# Fitting a helical minibinder to a fungal β-sheet

An exposed β-sheet poses a mixed chemical problem: its backbone needs hydrogen-bond partners, its aromatic rings need cover, and nearby charges are costly to bury. Here the sheet belongs to a necrosis-inducing factor domain-containing protein from *Purpureocillium lilacinum*, and the binder is a 63-residue miniprotein with three helices. All structures and binding effects come from modelling and scoring, with nothing measured.

Target sequence: MRCGATFAVVGLAAGPVSAWLFSSNPTSKPLTARHSYFRPSDEATGICQESSWSYGTRKRAQVSDCVALADDLTARNGTYYVGNFDTRDYHVPVASHGSCTLGFSYLEQENGTEGFWAVGDKDVAGIVKEAVQRLGRNEMIAGVGTTLCQYDKSRMRYMVWRIWDASEG

Starting binder: MKEPTEEQKKQLKKKLIKQLGENMDENIKQFEENGDDKVKSPIAIIKKEIFKEYKEKKKKKEQ

Predicted starting complex, target first:
Amino acid sequence: MRCGATFAVVGLAAGPVSAWLFSSNPTSKPLTARHSYFRPSDEATGICQESSWSYGTRKRAQVSDCVALADDLTARNGTYYVGNFDTRDYHVPVASHGSCTLGFSYLEQENGTEGFWAVGDKDVAGIVKEAVQRLGRNEMIAGVGTTLCQYDKSRMRYMVWRIWDASEG
Amino acid sequence: MKEPTEEQKKQLKKKLIKQLGENMDENIKQFEENGDDKVKSPIAIIKKEIFKEYKEKKKKKEQ
Repeated sequence: MRCGATFAVVGLAAGPVSAWLFSSNPTSKPLTARHSYFRPSDEATGICQESSWSYGTRKRAQVSDCVALADDLTARNGTYYVGNFDTRDYHVPVASHGSCTLGFSYLEQENGTEGFWAVGDKDVAGIVKEAVQRLGRNEMIAGVGTTLCQYDKSRMRYMVWRIWDASEG
Repeated sequence: MKEPTEEQKKQLKKKLIKQLGENMDENIKQFEENGDDKVKSPIAIIKKEIFKEYKEKKKKKEQ
């Protein structure tokens, strides 16, 4: 008996959903379900300002998968809300395509465990596009940066993004 | 635009050092190649400070 197909279809997102979301270990409910959500809108949104750009040290993703991810993100209008973080070291994934995952964590300890940052569709697509151009090398990419985004509807606060391969081989 | 407080700058610098220090020489190269050294944002200013301190420490060790 062969089970060659991952149960990839859940209806949560455009583009391929990472197998780890569907084949997730029953003992670890995906933190992304409680830590991120997407609100569609009629217009594209851009909320975040400036970002830093650094080479990351996590598993590198394929540049081609990150290009496809950027295209997926550009096709969606709305806002990602990311927050209620448990730890700074875990980056909550918000979007992925193949080997390429974009995730976020927080910078400021005292208030990252309650509340949400708002990151527009233009912001996430822009982060992936710019990271590919700046940090892609040898057809592979891993990136990390700090960006200033809207927090709790009223203020701007820094958060951390990462691009890495969160897929299973 | 609101200027970050001194405490906010300290926390941002600490985080940037951690992010940059894993690949410092490579991060300096891409920072300069992308023209970020000419940007006047708080992040770019702090990164310039970090890179200057790193280069000075490296030069002193070679003495």

Each candidate edits the reference, meaning the best binder so far, and is compared with it.

## The Glu50 strand and Glu108 loop

The first candidate combines Glu26Gln and Ile43Asn. Binder Glu26 lies against target Tyr55 and forms a salt bridge with Arg137, while Ile43, in helix 3, rests on target Glu50, Ser52 and Tyr158. Predicted binding is weaker. No reliable pose emerges, and losing either the charge or the hydrophobic cover could be responsible.

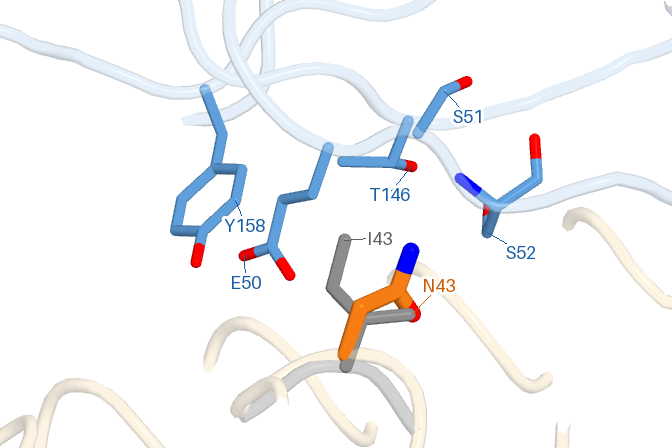
Ile43Asn, overlaid on the reference pose near Glu50, Ser52 and Tyr158, with the old side chain gray, the new orange and target residues blue. In every panel, a dashed line is a polar contact in that particular model; a bond that most other predictions lack is treated as absent in the text.

Gln11Glu and Lys18Glu alter helix 1 residues that have no consistent target contact. Predicted affinity increases, and this becomes the reference. Glu11 now meets target Leu107 and Glu108, Glu18 stays free, and binder Lys15 sits near target Arg88, a like charge. The added packing may help, though the edits cannot be separated.

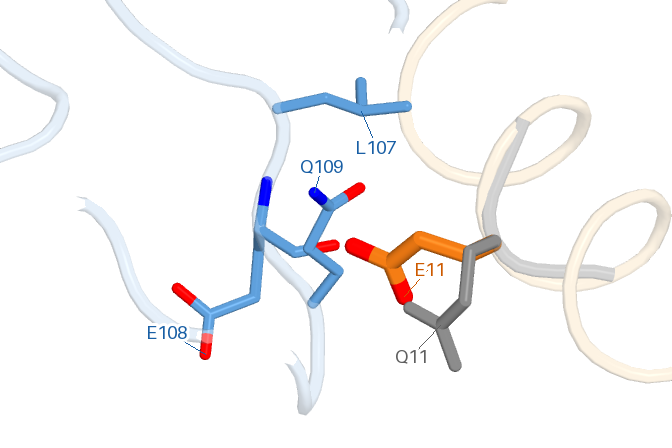
Gln11Glu beside target Leu107, Glu108 and Gln109.

Next come Ser41Thr and Ile43Ser. Binder Ser41 hydrogen-bonds to target Glu50, and Ile43 contacts target Ser52 and Tyr158. This candidate is predicted to bind far better and is carried forward. Thr41 keeps the bond and adds packing, while Ser43 bonds to Glu50 through both backbone and side chain. Small hydroxyl donors plausibly suit this carboxylate. Elsewhere, binder Gln8 gains a bond to the target's Met156 backbone, and binder Leu12 reaches target Thr146 as Gln19 loses its bond there.

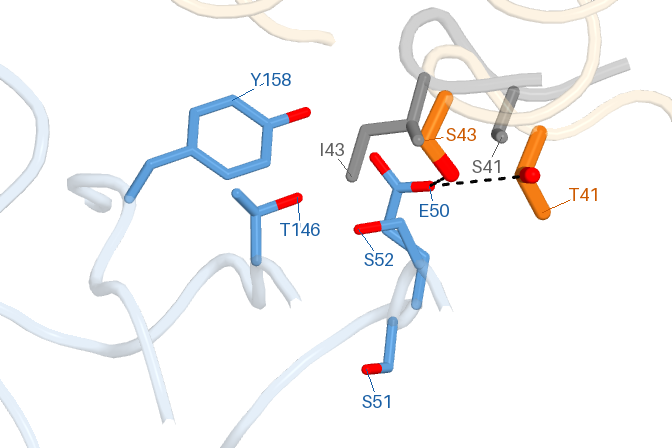
Ile43Ser and Ser41Thr near target Glu50, Ser52 and Tyr158.

Lys15Ala and Asn34Thr change a lysine lying across target Leu107 and Val160 and an asparagine against target Arg134. The result is inferior by the score. Thr34 keeps its contact and binder Glu18 pairs with target Arg88, but Ala15 no longer reaches Val160. Lost packing may outweigh the relief of repulsion.

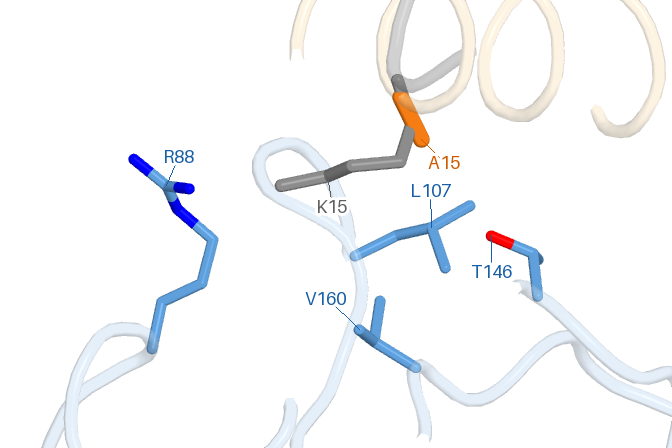
Lys15Ala among target Arg88, Leu107 and Val160.

Glu7Ser replaces a residue with no regular target partner, and Pro42Leu a proline resting on target Glu50. Predicted affinity decreases sharply, leaving the placement uncertain. Proline may shape the start of helix 3, holding its neighbours toward Glu50.

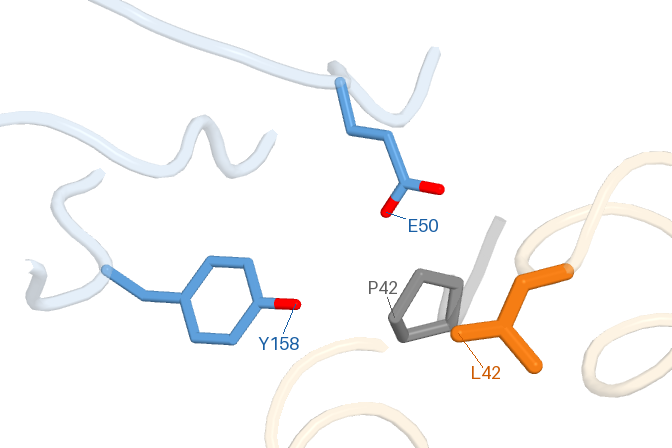
Pro42Leu near target Glu50 and Tyr158.

## Around Tyr55

Glu7Lys reverses the charge at position 7, while Glu22Gln neutralizes a loop residue touching target Thr57. This is a much poorer predicted binder, without a dependable pose. Both edits make the binder more positive, which may be unfavourable near the target's arginines.

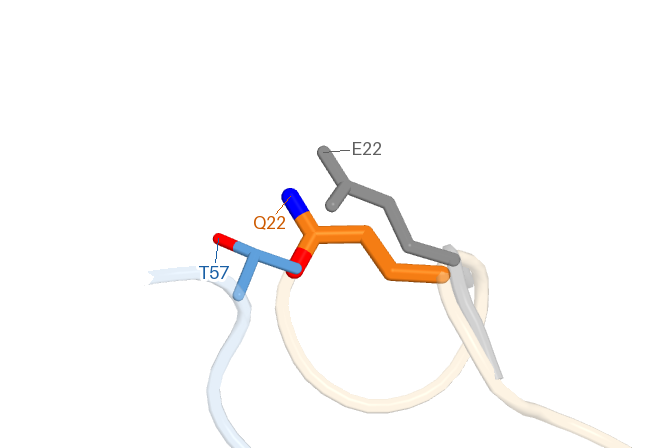
Glu22Gln beside target Thr57.

Gln30Ala, Asn34Thr and Lys61Glu arrive together. Binder Gln30, in helix 2, bonds to the target's Trp53 backbone and contacts Tyr55 and Leu135. Binder Asn34 meets target Arg134, and Lys61 has no lasting contact. Predicted binding is far weaker. With no trustworthy complex, the cause is unresolved, although Asn34Thr has now appeared in two setbacks.

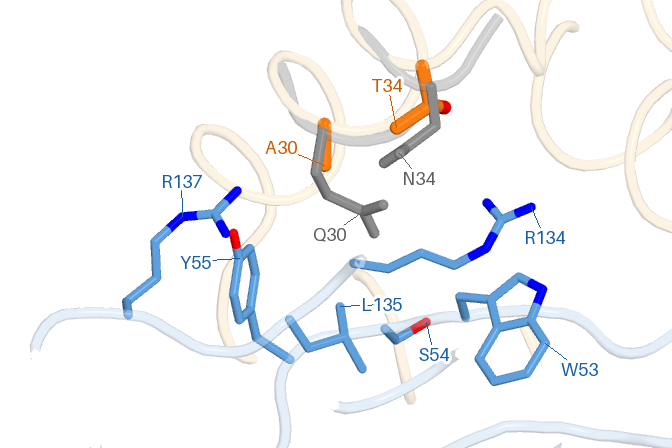
Gln30Ala and Asn34Thr near target Trp53, Tyr55 and Arg134.

Lys15Ala, shortening the chain over target Leu107 and Val160, is now paired with Gln30Leu, at the Trp53 bond. The pair is predicted to bind worse. Leu30 still covers target Tyr55 and Leu135 but cannot make that bond, and Ala15 again misses Val160. Binder Glu18 and Glu26 gain salt bridges, yet Gln19, Asn23 and Asn34 lose packing, suggesting a less snug fit.

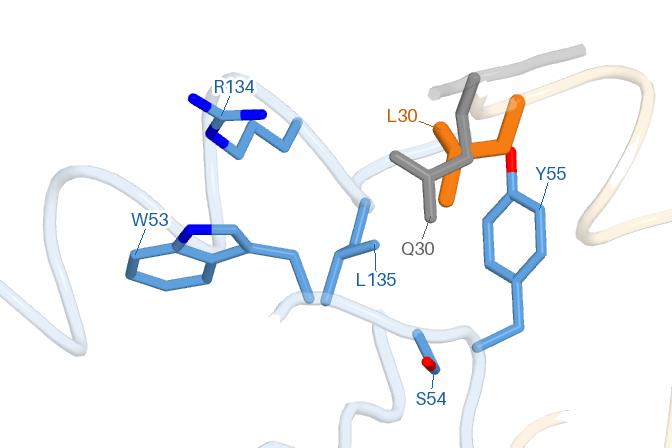
Gln30Leu near target Trp53, Tyr55 and Leu135.

Another candidate joins Gln30Arg with Lys2Ser and Leu20Glu. Binder Lys2 bonds to the target's Ser154 backbone and touches Met156, while Leu20 grazes target Ser54. The candidate is far inferior by the score, and its docking is unsettled. Arg30 could be repelled by target Arg134, and Glu20 could disturb the binder's own packing.

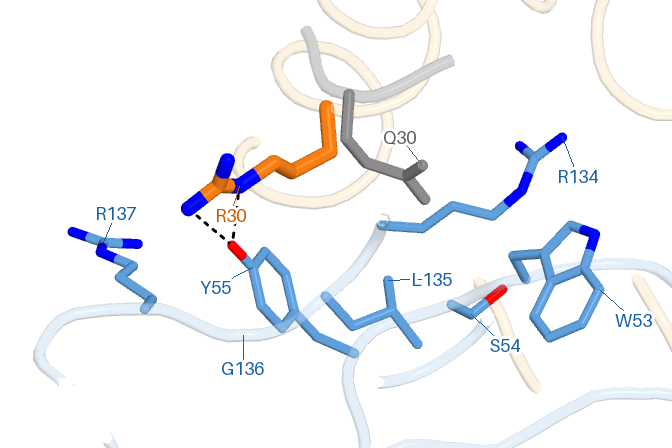
Gln30Arg near target Tyr55, Arg134 and Arg137.

Glu7Asp shortens the unengaged acid, and Glu26Leu replaces one lying on target Tyr55. Predicted affinity decreases steeply. Asp7 remains free, while Leu26 contacts target Tyr55 and Arg137. Leucine offers arginine no countercharge and aspartate favours helices less than glutamate, but the contacts alone do not explain so large a drop.

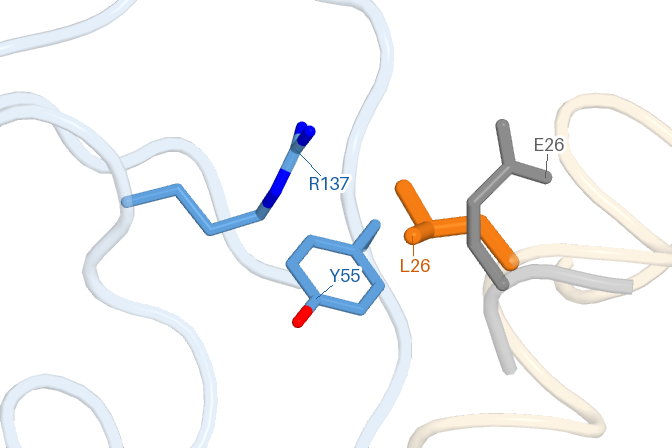
Glu26Leu beside target Tyr55 and Arg137.

Leu20Ser and Asn27Lys both sit by target Ser54, which Leu20 skims and Asn27 presses against while bonding to the target's Tyr55 backbone. The candidate is predicted to bind much worse and finds no convincing orientation. A long lysine probably cannot reproduce the short amide's bond to the strand edge.

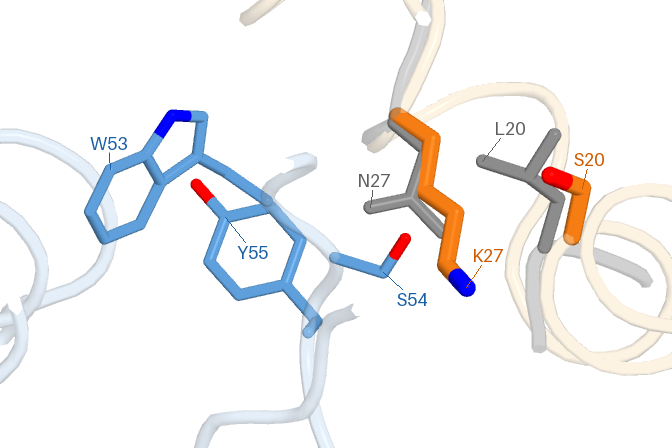
Asn27Lys and Leu20Ser, overlaid on the reference pose near target Ser54 and Tyr55.

## The sheet face and its rim

Leu12Tyr edits a helix 1 residue seated on target Thr146 and Tyr158, and Ser43Gln the serine bonded to target Glu50. Predicted binding is much weaker, with no well-defined arrangement. Both replacements are larger, so crowding is a reasonable guess.

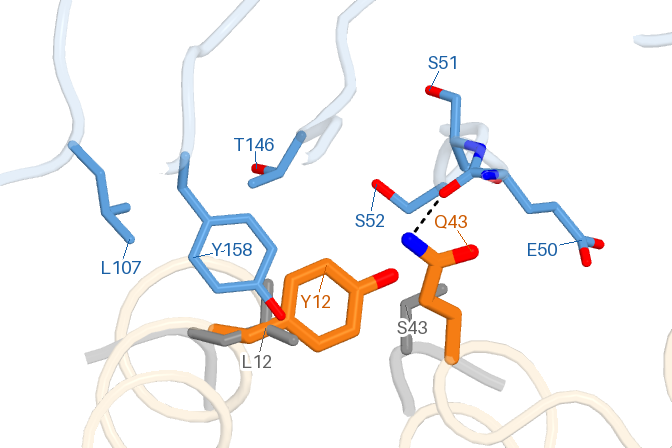
Ser43Gln and Leu12Tyr near target Glu50, Thr146 and Tyr158.

Lys2Arg changes the residue by target Ser154 and Met156, and Gln19His one lying over target Val144 and Gly145. A far poorer predicted binder results, its position unresolved. Histidine's rigid ring may fit this shallow patch less easily than glutamine.

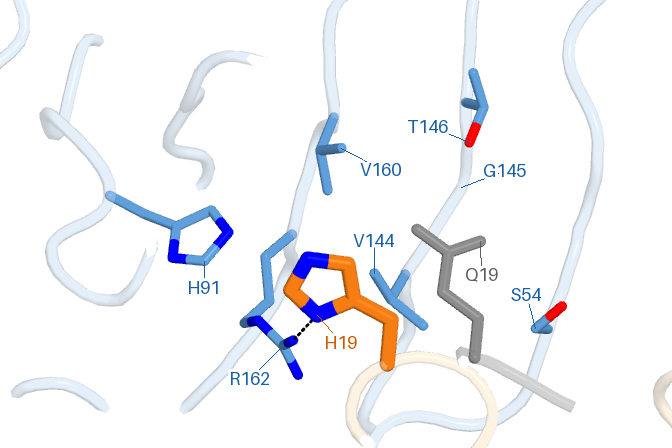
Gln19His near target Val144, Gly145 and Thr146.

Lys9Leu, Gln30Ala and Asp36Glu follow. Binder Lys9 has no stable contact, Gln30 holds the target's Trp53 backbone, and Asp36 pairs with target Arg134. The combination is superior by the score and becomes the reference. Leu9 brushes target Tyr158, Ala30 retains Tyr55, Glu36 keeps the salt bridge, and binder Glu11 gains a bond to the target's Gln109 backbone. No single edit can take credit, but Gln30's bond is evidently dispensable here, so the earlier Gln30Ala setback probably depended on the accompanying edits.

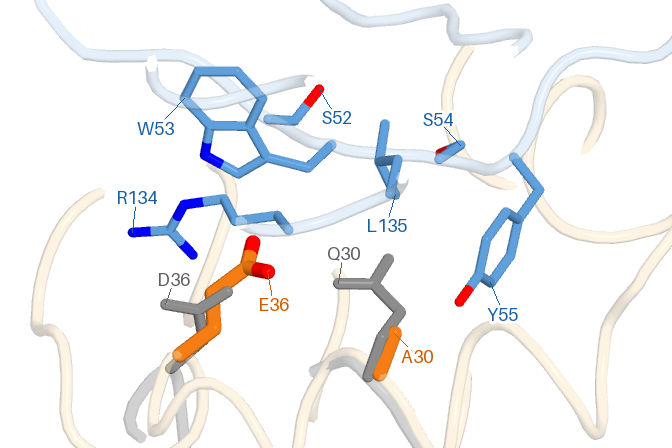
Gln30Ala and Asp36Glu near target Trp53, Tyr55 and Arg134.

Lys2Leu alters a residue now only skirting target Gln49 and Leu148, and Asn23Val a loop residue against target Tyr55. Predicted affinity decreases greatly, and the model cannot place the binder with confidence. β-branched valine may not tolerate a turn that asparagine adopts readily.

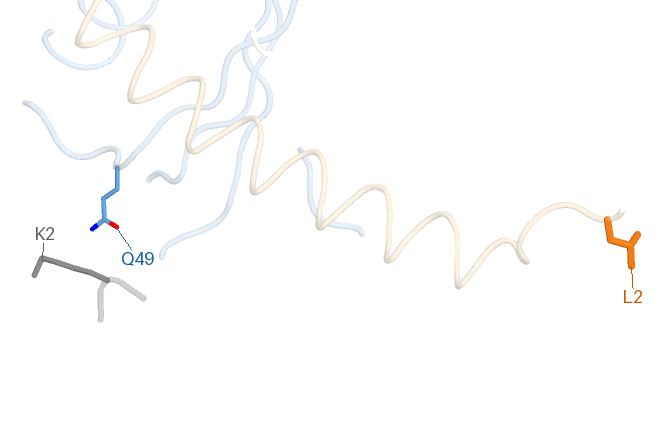
Lys2Leu, overlaid on the reference pose near target Gln49.

Pro4Tyr and Ala30Arg enlarge residues resting on target Leu148 and Tyr158, and on Tyr55, respectively. The candidate is much inferior by the score and lacks a credible pose. Tyrosine may crowd the sheet, while arginine again brings positive charge near target Arg134.

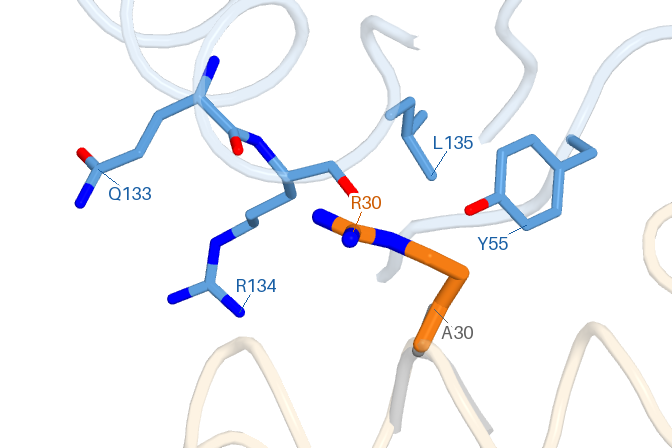
Ala30Arg, overlaid on the reference pose near target Tyr55 and Arg134.

Lys15Leu, over target Leu107 and Val160, comes with Asn23Ile and Ala30Phe, both at target Tyr55. Predicted binding is far weaker, and the binding mode is unclear. Extra hydrophobic bulk apparently needs room, and position 23 again receives a β-branched residue.

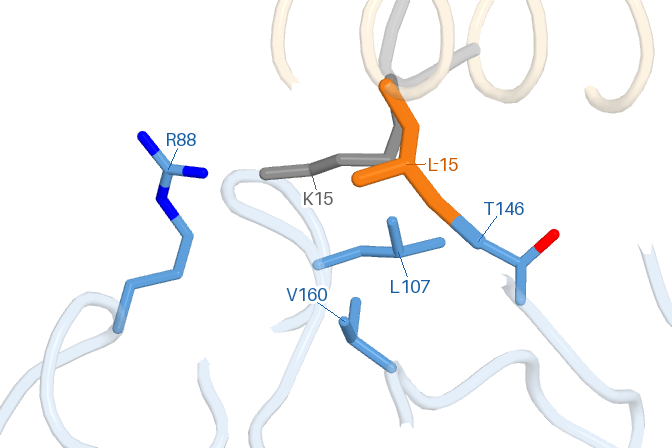
Lys15Leu among target Arg88, Leu107 and Val160.

Lys2Arg and Lys15Val revisit the lysines at target Gln49 and Leu148, and at Leu107 and Val160. Predicted affinity is essentially unchanged, and the reference stays. Arg2 makes only glancing contacts, Val15 keeps Leu107 but loses Val160, and binder Gln19 gains a bond to the target's Gly145 backbone. Reaching Val160 thus seems optional, and the tolerated Arg2 casts suspicion on Gln19His in the earlier pairing.

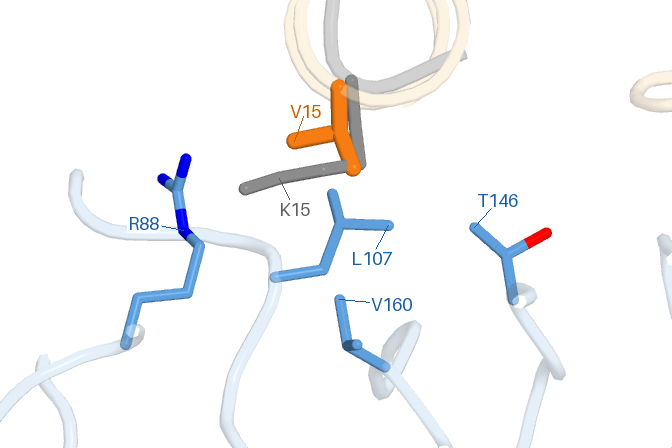
Lys15Val among target Arg88, Leu107 and Val160.

## The whole interface

The best design carries Lys9Leu, Gln11Glu, Lys18Glu, Gln30Ala, Asp36Glu, Ser41Thr and Ile43Ser. It is predicted to bind far better than the start, with a confidently modelled interface.

Final binder: MKEPTEEQLKELKKKLIEQLGENMDENIKAFEENGEDKVKTPSAIIKKEIFKEYKEKKKKKEQ

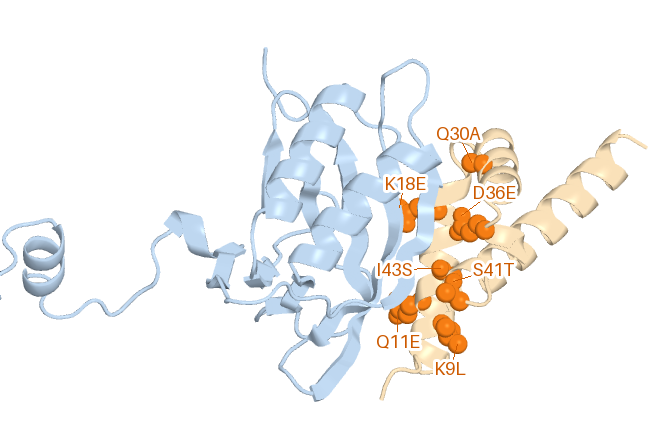
The final complex, with the target pale blue, the binder pale orange and side chains changed from the start as orange spheres.

The predictions favour small hydroxyl residues at binder positions 41 and 43, flanking Pro42, to engage target Glu50. Binder Pro4 and Leu12 cover target Tyr158, Gln8 and Glu11 meet the target's Glu108 loop region, and lysine or valine at 15 covers target Leu107. Along the strand edge, binder Asn27 and Lys47 bond to the target backbone, while Asn23, Glu26 and a compact Ala30 surround target Tyr55. An acid at binder position 36 complements target Arg134.

The predictions disfavour larger residues at binder positions 4, 12 and 43, histidine at 19, β-branching at 23, lysine at 27, and arginine or phenylalanine at 30. Each was tried alongside other edits, so these cautions remain inferences.